A binder for this site on an esterase from a Verrucomicrobiota bacterium had to satisfy two kinds of chemistry at once. The site presented a β-strand whose backbone offered hydrogen bonds, flanked by helices and loops in which aliphatic and aromatic side chains lay among charged ones. All structures and binding effects described here were computed, and none was measured.

The target sequence was: MRTHLAYENVIVRDVFDLARSECSTHRVAVCGASLGAYHAANIAFKYPDAVSHLISLSGAFEIGDFFDGYHDDNIYFNSPYEYLPNISDPWKFNHMGIILGTGEWDNTRHESMRLSGILNAKGIRHWLDDRKWCGHEWTYWRDMLPYYLSKI

The starting design, a minibinder of 77 residues, was: MKVYLLEVVIVGDIIIFFFLVERPDGSRFPAAFAEAYDDLDDDSPVSPDNDSDEALERLLASLFPGGPVISPGYRRR

Structure prediction before any mutation:
């Protein structure tokens, strides 16, 4: 959790401000692979006004496994699996393009499927791209990321 | 498609690449990519044993192997 809070501080203070000064835009596409995708997703869902798109490559969203049953409010509020089912204002994500890329052979595939199910239950539009023959490897992510970036 | 690297920030176990994506029509949009070192067992081009500059070059090459990567001035904030 401390690492994500430090990431959040950098994104909120520095990266978003730089984007506004360089591009005449106030929204950034946030991306990541595996655990990096968790960090990107948590930023996107906590700060939707600053995010234009979320691109998740084989996202590892089951962060509870790092804590061996330990739980507190800080974990809850940084766990999309926990807080997203309880939101009452899902329309705040209507502008956001959300891409969840995963693969048939990917051992984290079920984690993207679960997030997709939560998003569906809340009526949050997204694209779940479940790719044939793809696993949890950079050989697939290096094709996926440029492809998804070309679509937005 | 072209990618222009604007900033690299290392925070704890996360490295953040901030870059601009330039579409074929010349329009641009900002993006940030997060890589977490907690994925040490993956075949990631970035690892805790790598020099940060070398790891950055490998990551950029792996993200956009088929297109140009133009490295604008590096900036730390």
């Amino acid at each position: 959790m401390r690492t994500h809070l430090a990431y959040e501080n950098v994104i909120v203070r520095d990266v978003f401000d730089l984007a506004r000064s360089e591009c005449s835009t106030h929204r950034v596409a946030v991306c990541g692979a595996s655990l990096g995708a968790y960090h990107a997703a948590n930023i996107a869902f906590k700060y939707p006004d600053a995010v234009s798109h979320l691109i998740s490559l084989s996202g590892a969203f089951e962060i509870g496994d790092f804590f061996d049953g330990y739980h507190d409010d800080n974990i809850y509020f940084n766990s999309p699996y926990e807080y997203l089912p309880n939101i009452s204002d899902p329309w705040k994500f209507n502008h956001m393009g959300i891409i969840l890329g995963t693969g048939e052979w990917d051992n984290t595939r079920h984690e993207s499927m679960r997030l997709s199910g939560i998003l569906n239950a809340k009526g949050i539009r997204h694209w779940l791209d479940d790719r044939k023959w793809c696993g949890h490897e950079w050989t697939y992510w290096r094709d996926m990321l440029p492809y998804y970036l070309s679509k937005i | 498609m072209k990618v222009y690297l604007l900033e690299v920030v290392i925070v704890g176990d996360i490295i953040i690449f901030f870059f601009l994506v330039e579409r074929p029509d010349g329009s641009r949009f900002p993006a940030a990519f997060a890589e977490a070192y907690d994925d040490l067992d993956d075949d990631s081009p970035v690892s805790p044993d790598n020099d940060s500059d070398e790891a950055l070059e490998r990551l950029l090459a792996s993200l956009f192997p088929g297109g140009p990567v133009i490295s604008p001035g590096y900036r730390r904030r």

Each trial introduced one mutation into the baseline, the best design up to that point, and was judged against it.

## Trial 1: position 59

The first mutation was L to E at position 59, in the binder's helix, where leucine had rested against target W138. Predicted affinity fell sharply, and leucine was retained. The variant could not be placed on the target with confidence, so no new contacts could be assigned. A carboxylate is costly to desolvate and was probably a poor partner for the indole ring.

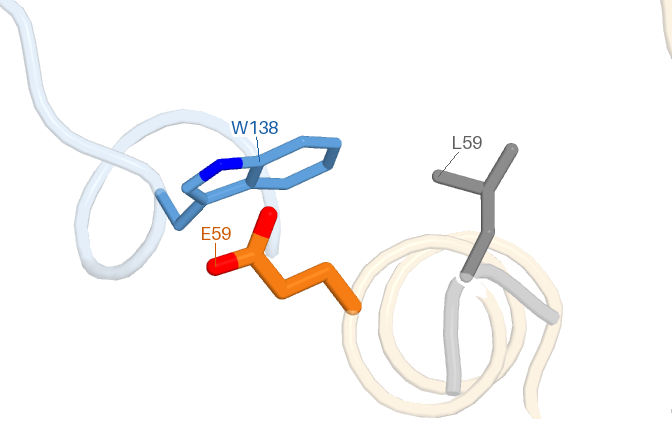
L to E at position 59 beside target W138, with the old side chain in gray, the new one in orange and the target in blue. Dashes in these pictures mark polar contacts in a single prediction; the text follows the consensus of the predictions, so the two can differ.

## Trial 2: position 1

The binder's N-terminal methionine, which touched target P146 and L149, was changed from M to F at position 1. This variant was predicted to bind far more weakly and was set aside. No reliable binding geometry emerged for it. Both side chains are hydrophobic, so shape may have mattered, with flexible methionine fitting the helix surface where a rigid ring could not.

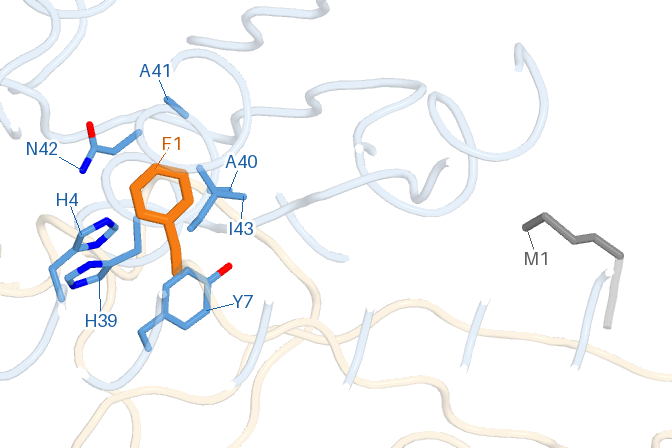
M to F at position 1, overlaid on the earlier design's pose, with target residues including H4, Y7 and H39.

## Trial 3: position 39

The mutation D to T at position 39 altered a binder loop residue that hydrogen-bonded to target S34 and the backbone of target L35. It was predicted to be neutral, and the baseline stood. Threonine contacted target W138 and W141, bonding to the former through its own backbone. Binder D38 took over the original hydrogen bonds, which may have offset their loss.

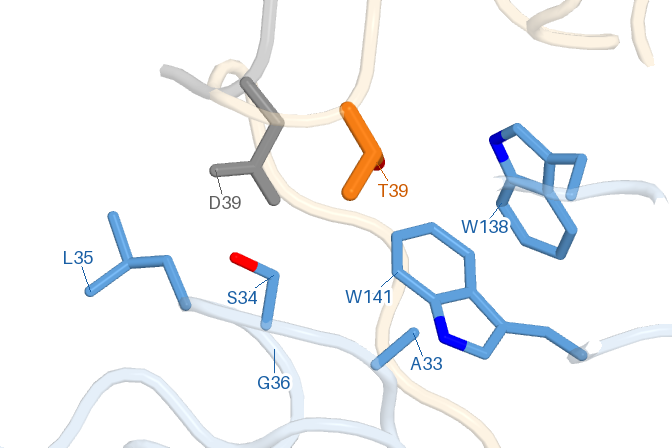
D to T at position 39, with target S34, L35, W138 and W141.

## Trial 4: position 16

In the binder's second strand, I to H at position 16 replaced a side chain lying against target Y7 and V10. Predicted affinity rose substantially, and the variant became the baseline. Histidine met target Y7 and I11, while binder V11 replaced binder I14 as a partner of that tyrosine. This spot may have suited a polar side chain without β-branching better than isoleucine, although the neighbouring shifts could also have contributed.

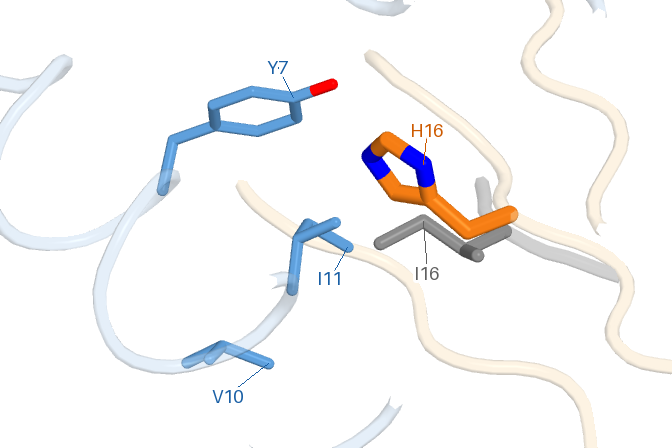
I to H at position 16, with target Y7, V10 and I11.

## Trial 5: position 7

A glutamate in the binder's first strand sat near the like charge of target D14 and was mutated from E to W at position 7. The variant underperformed in silico and was not kept. Tryptophan reached target V15, but binder H16 lost target I11 and binder F18 lost target L18. Disturbing these neighbours with a bulky ring plausibly cost more than relieving the repulsion gained.

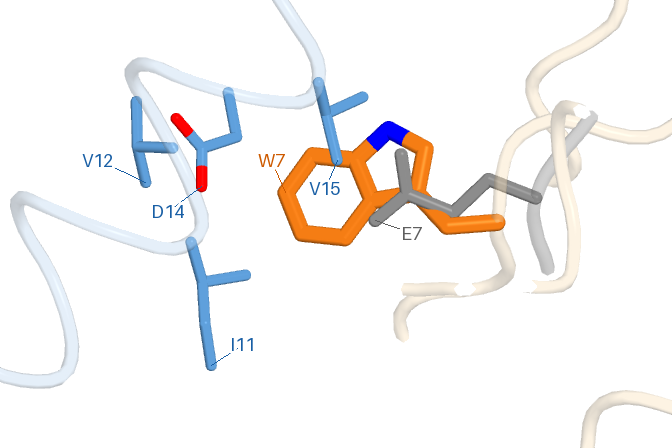
E to W at position 7, with target I11, D14 and V15.

## Trial 6: position 31

The mutation A to I at position 31 enlarged a residue of the binder's third strand that only grazed target L18, V28 and A29. It was predicted to be deleterious, so alanine stayed. Isoleucine engaged target A29 and L149, while binder F29 parted from target A29 and binder M1 from target S150. The larger side chain apparently competed for a surface that its neighbours already covered.

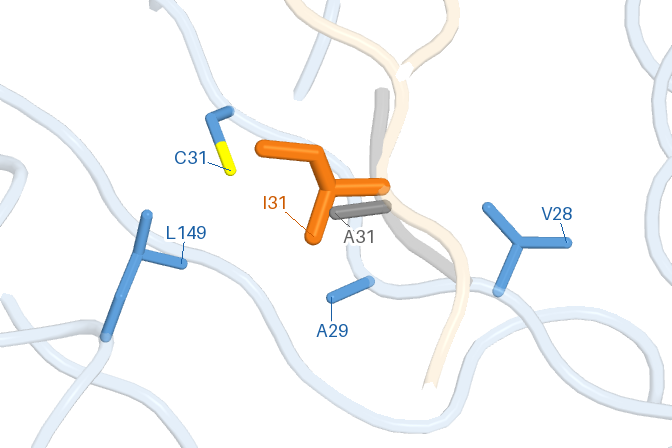
A to I at position 31, with target V28, A29, C31 and L149.

## Trial 7: position 32

One residue further along, A to L at position 32 changed a site whose backbone was hydrogen-bonded to those of target A29 and C31. Predicted affinity was essentially unchanged, and the mutation was not adopted. Leucine preserved the pairing and added a contact with target I11. The position probably contributed mainly through its backbone, which either residue could supply.

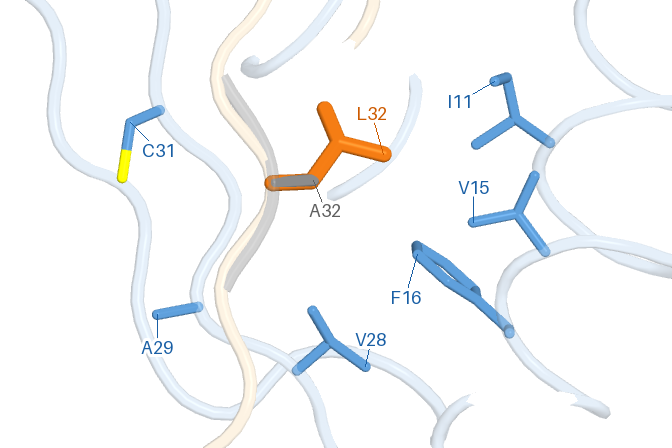
A to L at position 32, with target I11, A29 and C31.

## Trial 8: position 29

In the same strand, F to V at position 29 removed a ring that lay against target A29, L149 and I152. The change was expected to hurt binding, and phenylalanine remained. Valine made only marginal contact with target A29 and I152 and no longer reached L149. It was presumably too short to span this hydrophobic patch.

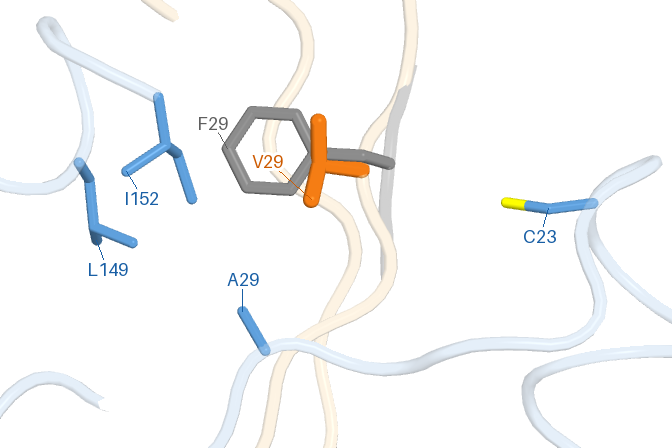
F to V at position 29, with target A29, L149 and I152.

## Trial 9: position 41

The mutation D to P at position 41 concerned a binder loop residue in contact with target W138. The variant was predicted to bind more tightly and became the baseline, with binder H16 carried along. Proline touched the same tryptophan and nothing changed elsewhere, so the contacts did not explain the gain. It may have stiffened the loop or offered the indole a less polar neighbour.

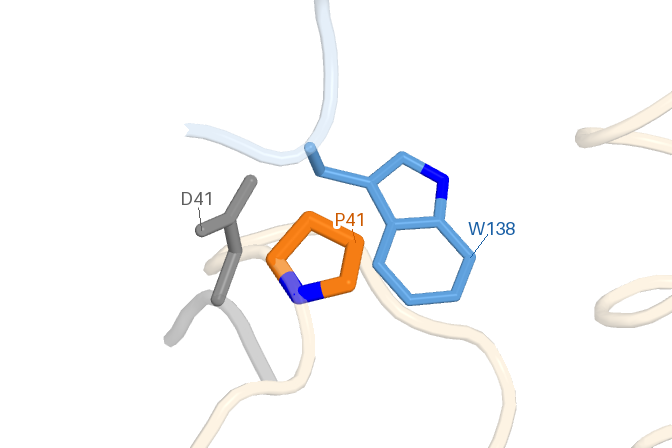
D to P at position 41, beside target W138.

## Trial 10: position 35

Another acidic binder residue touching target W138, this one in the third strand, was changed from E to V at position 35. The variant outperformed the baseline in silico and replaced it. Valine kept the tryptophan contact, and among other shifts binder P30 gained target L18. A nonpolar, β-branched residue probably suited both the aromatic neighbour and the strand conformation better than glutamate had.

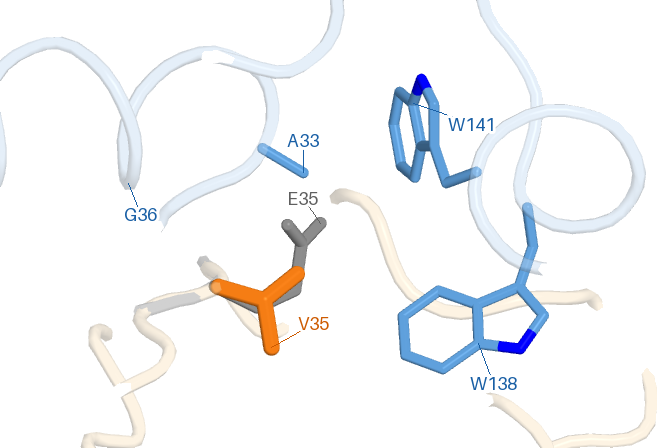
E to V at position 35, with target A33, G36, W138 and W141.

## Trial 11: position 62

In the binder's helix, S to V at position 62 removed a hydroxyl from a residue that hydrogen-bonded to target W138. Predicted affinity held steady, and serine was kept. Valine leaned on target W138 and R142, while binder V35 lost touch with the tryptophan. The new nonpolar contacts seemed roughly to balance what was given up.

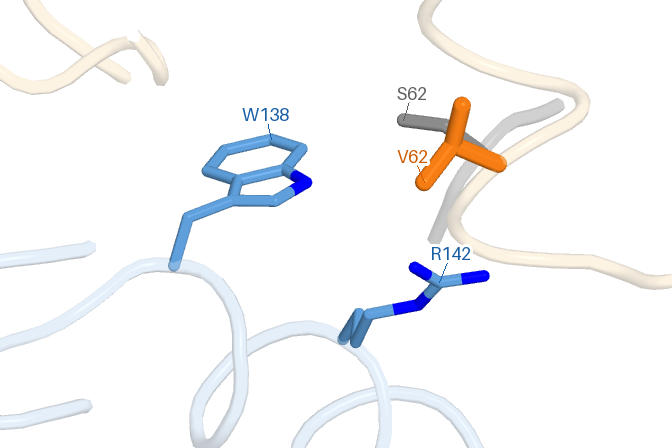
S to V at position 62, with target W138 and R142.

## Trial 12: position 23

The mutation R to L at position 23, in the binder's second strand, replaced a hydrogen-bond donor to the backbone of target I152. It was expected neither to help nor to hurt, and it was not carried forward. Leucine merely brushed target L149 and S150. The arginine's bond, made at the very end of the target chain, may have been worth little in competition with water.

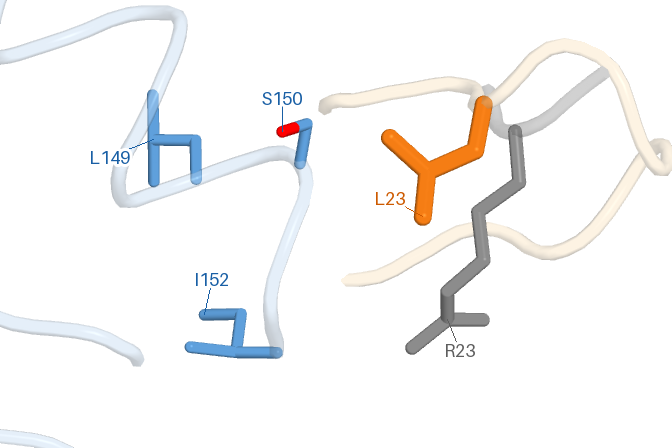
R to L at position 23, with target L149, S150 and I152.

## Trial 13: position 18

A ring in the binder's second strand that covered target D14, V15 and L18 was changed from F to L at position 18. The variant matched the baseline in silico without displacing it. The new leucine retained target V15 and L18 and gave up only the aspartate. Hydrophobic contact with this helix therefore appeared not to require an aromatic side chain.

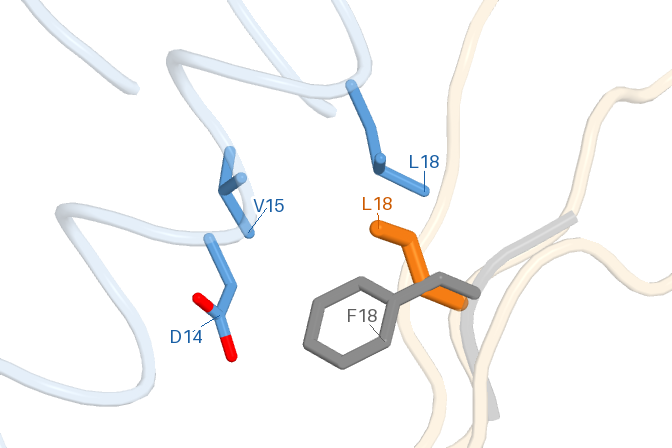
F to L at position 18, with target D14, V15 and L18.

## Trial 14: position 9

In the binder's first strand, V to N at position 9 introduced an amide where valine had skimmed target V10 and D14. The effect was predicted to be neutral, leaving the baseline as it was. Asparagine scarcely reached target I11, and binder L6 and F18 lost some contact with the target. The position was probably too peripheral for its polarity to matter much.

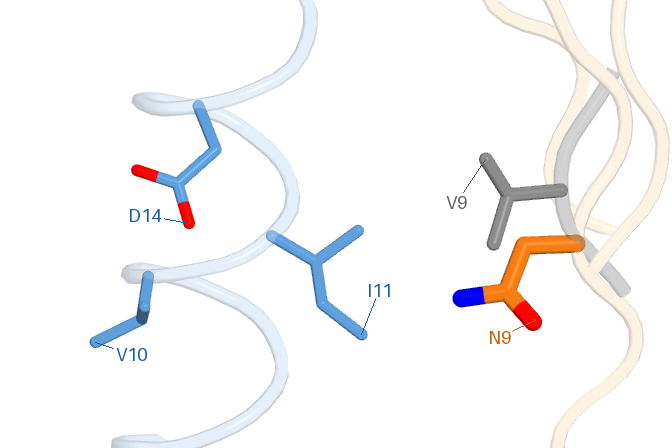
V to N at position 9, with target V10, I11 and D14.

## Trial 15: position 16

The mutation H to R at position 16 replaced a histidine that, in the current baseline, contacted target Y7 and I11 and also hydrogen-bonded to the tyrosine. Predicted affinity hardly moved, and histidine stayed. Arginine made only a glancing contact with target H39. Binder V11 gained target H4, and the salt bridge between binder R77 and target D14 was lost. Since histidine's particular contacts were dispensable here, the gain in trial 4 may have owed more to removing isoleucine than to adding an imidazole.

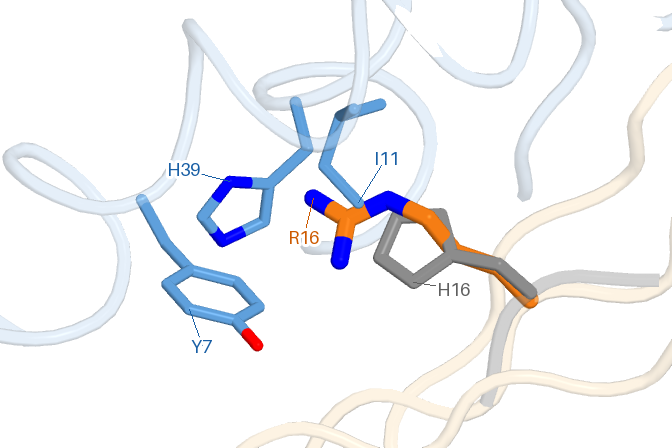
H to R at position 16, with target Y7, I11 and H39.

## Trial 16: position 33

In the binder's third strand, F to W at position 33 enlarged a ring seated against target C31, G32, A33 and L145. The variant was predicted to bind about as tightly as the baseline, which was retained. Tryptophan kept those partners and extended to target L57 and W138. The site evidently had room for it, but phenylalanine may already have provided most of the useful burial.

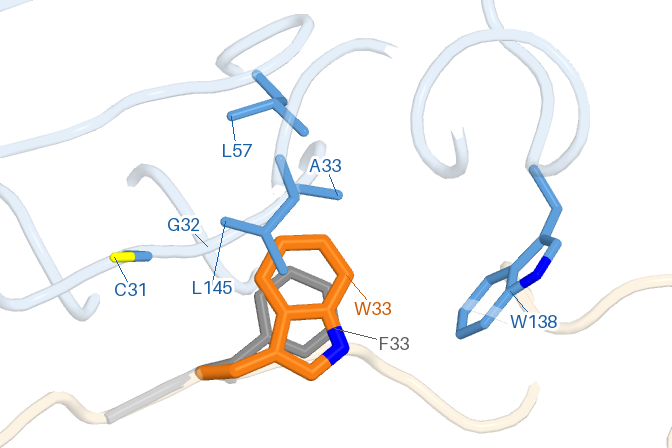
F to W at position 33, with target C31, G32, A33, L57, W138 and L145.

## Trial 17: position 33

The same phenylalanine, still against target C31, G32, A33 and L145, was next changed from F to Y at position 33. This mutation was also predicted to be neutral and was not adopted. Tyrosine preserved the original contacts and added target W138. The similar showing of all three residues suggested that their shared aromatic surface was sufficient, although no nonaromatic residue was tested.

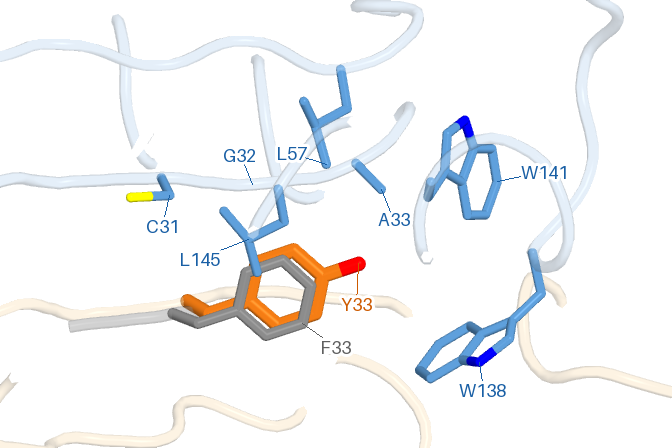
F to Y at position 33, with target C31, G32, A33, W138 and L145.

## Trial 18: position 62

The mutation S to W at position 62 put an indole in place of the binder's helical serine, which hydrogen-bonded to target W138. Predicted affinity neither rose nor fell appreciably, and serine remained. The new ring lay against target W138, while binder V35 lost its contact there. As with valine at this position, one interaction with the target tryptophan seemed to have been exchanged for another.

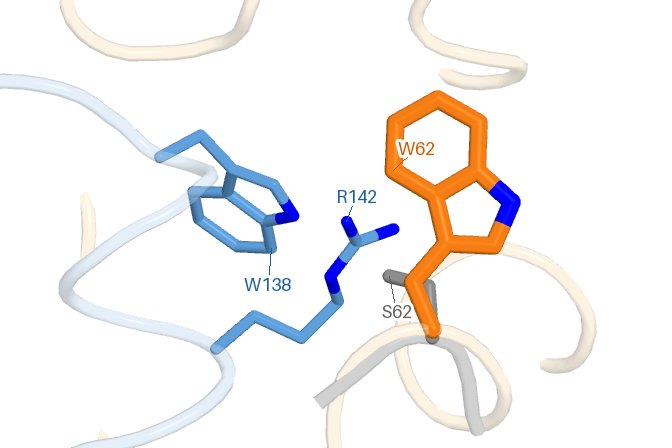
S to W at position 62, with target W138 and R142.

## The resulting design and the preferences of the site

The best design combined I to H at position 16, E to V at position 35 and D to P at position 41, and it was predicted to bind far more tightly than the starting design. Its interface was modelled with confidence.

Its sequence was: MKVYLLEVVIVGDIIHFFFLVERPDGSRFPAAFAVAYDDLPDDSPVSPDNDSDEALERLLASLFPGGPVISPGYRRR

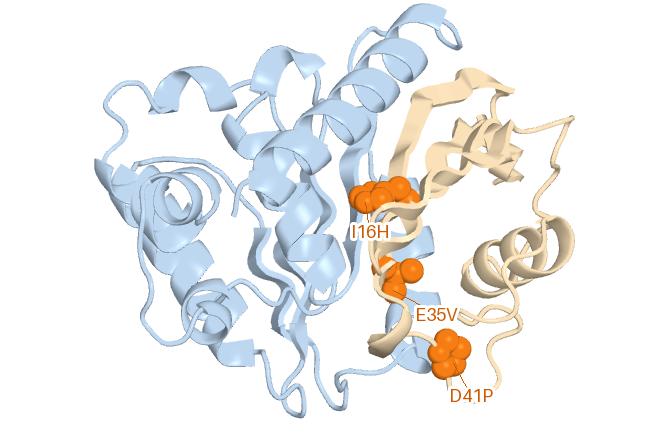
The whole final complex, with the target in pale blue, the binder in pale orange and the side chains that differ from the start as orange spheres.

The predictions favored a binder that paired a strand with the target and covered the nonpolar surfaces beside it. Binder P30, A32 and A34 made backbone hydrogen bonds along target A29, C31 and A33. Within that binder strand, position 31 was better served by alanine than by isoleucine, position 32 accepted alanine or leucine, and position 33 accepted each aromatic residue tried. Around target L149, the models preferred a large hydrophobic ring at binder position 29 and flexible methionine at position 1.

Target W138 was best surrounded by uncharged residues at binder positions 35, 41 and 59, where valine, proline and leucine each outperformed an acidic counterpart in silico. Opposite target Y7, binder position 16 favored histidine over isoleucine, with arginine doing about as well as histidine. Binder positions 9, 18, 23, 39 and 62 tolerated the substitutions tested. The predictions argued against carboxylates at positions 35, 41 and 59, against shortening the side chain at position 29, and against the bulkier residues tried at positions 1, 7 and 31. At the last two of these, new contacts came at the expense of those made by other binder residues.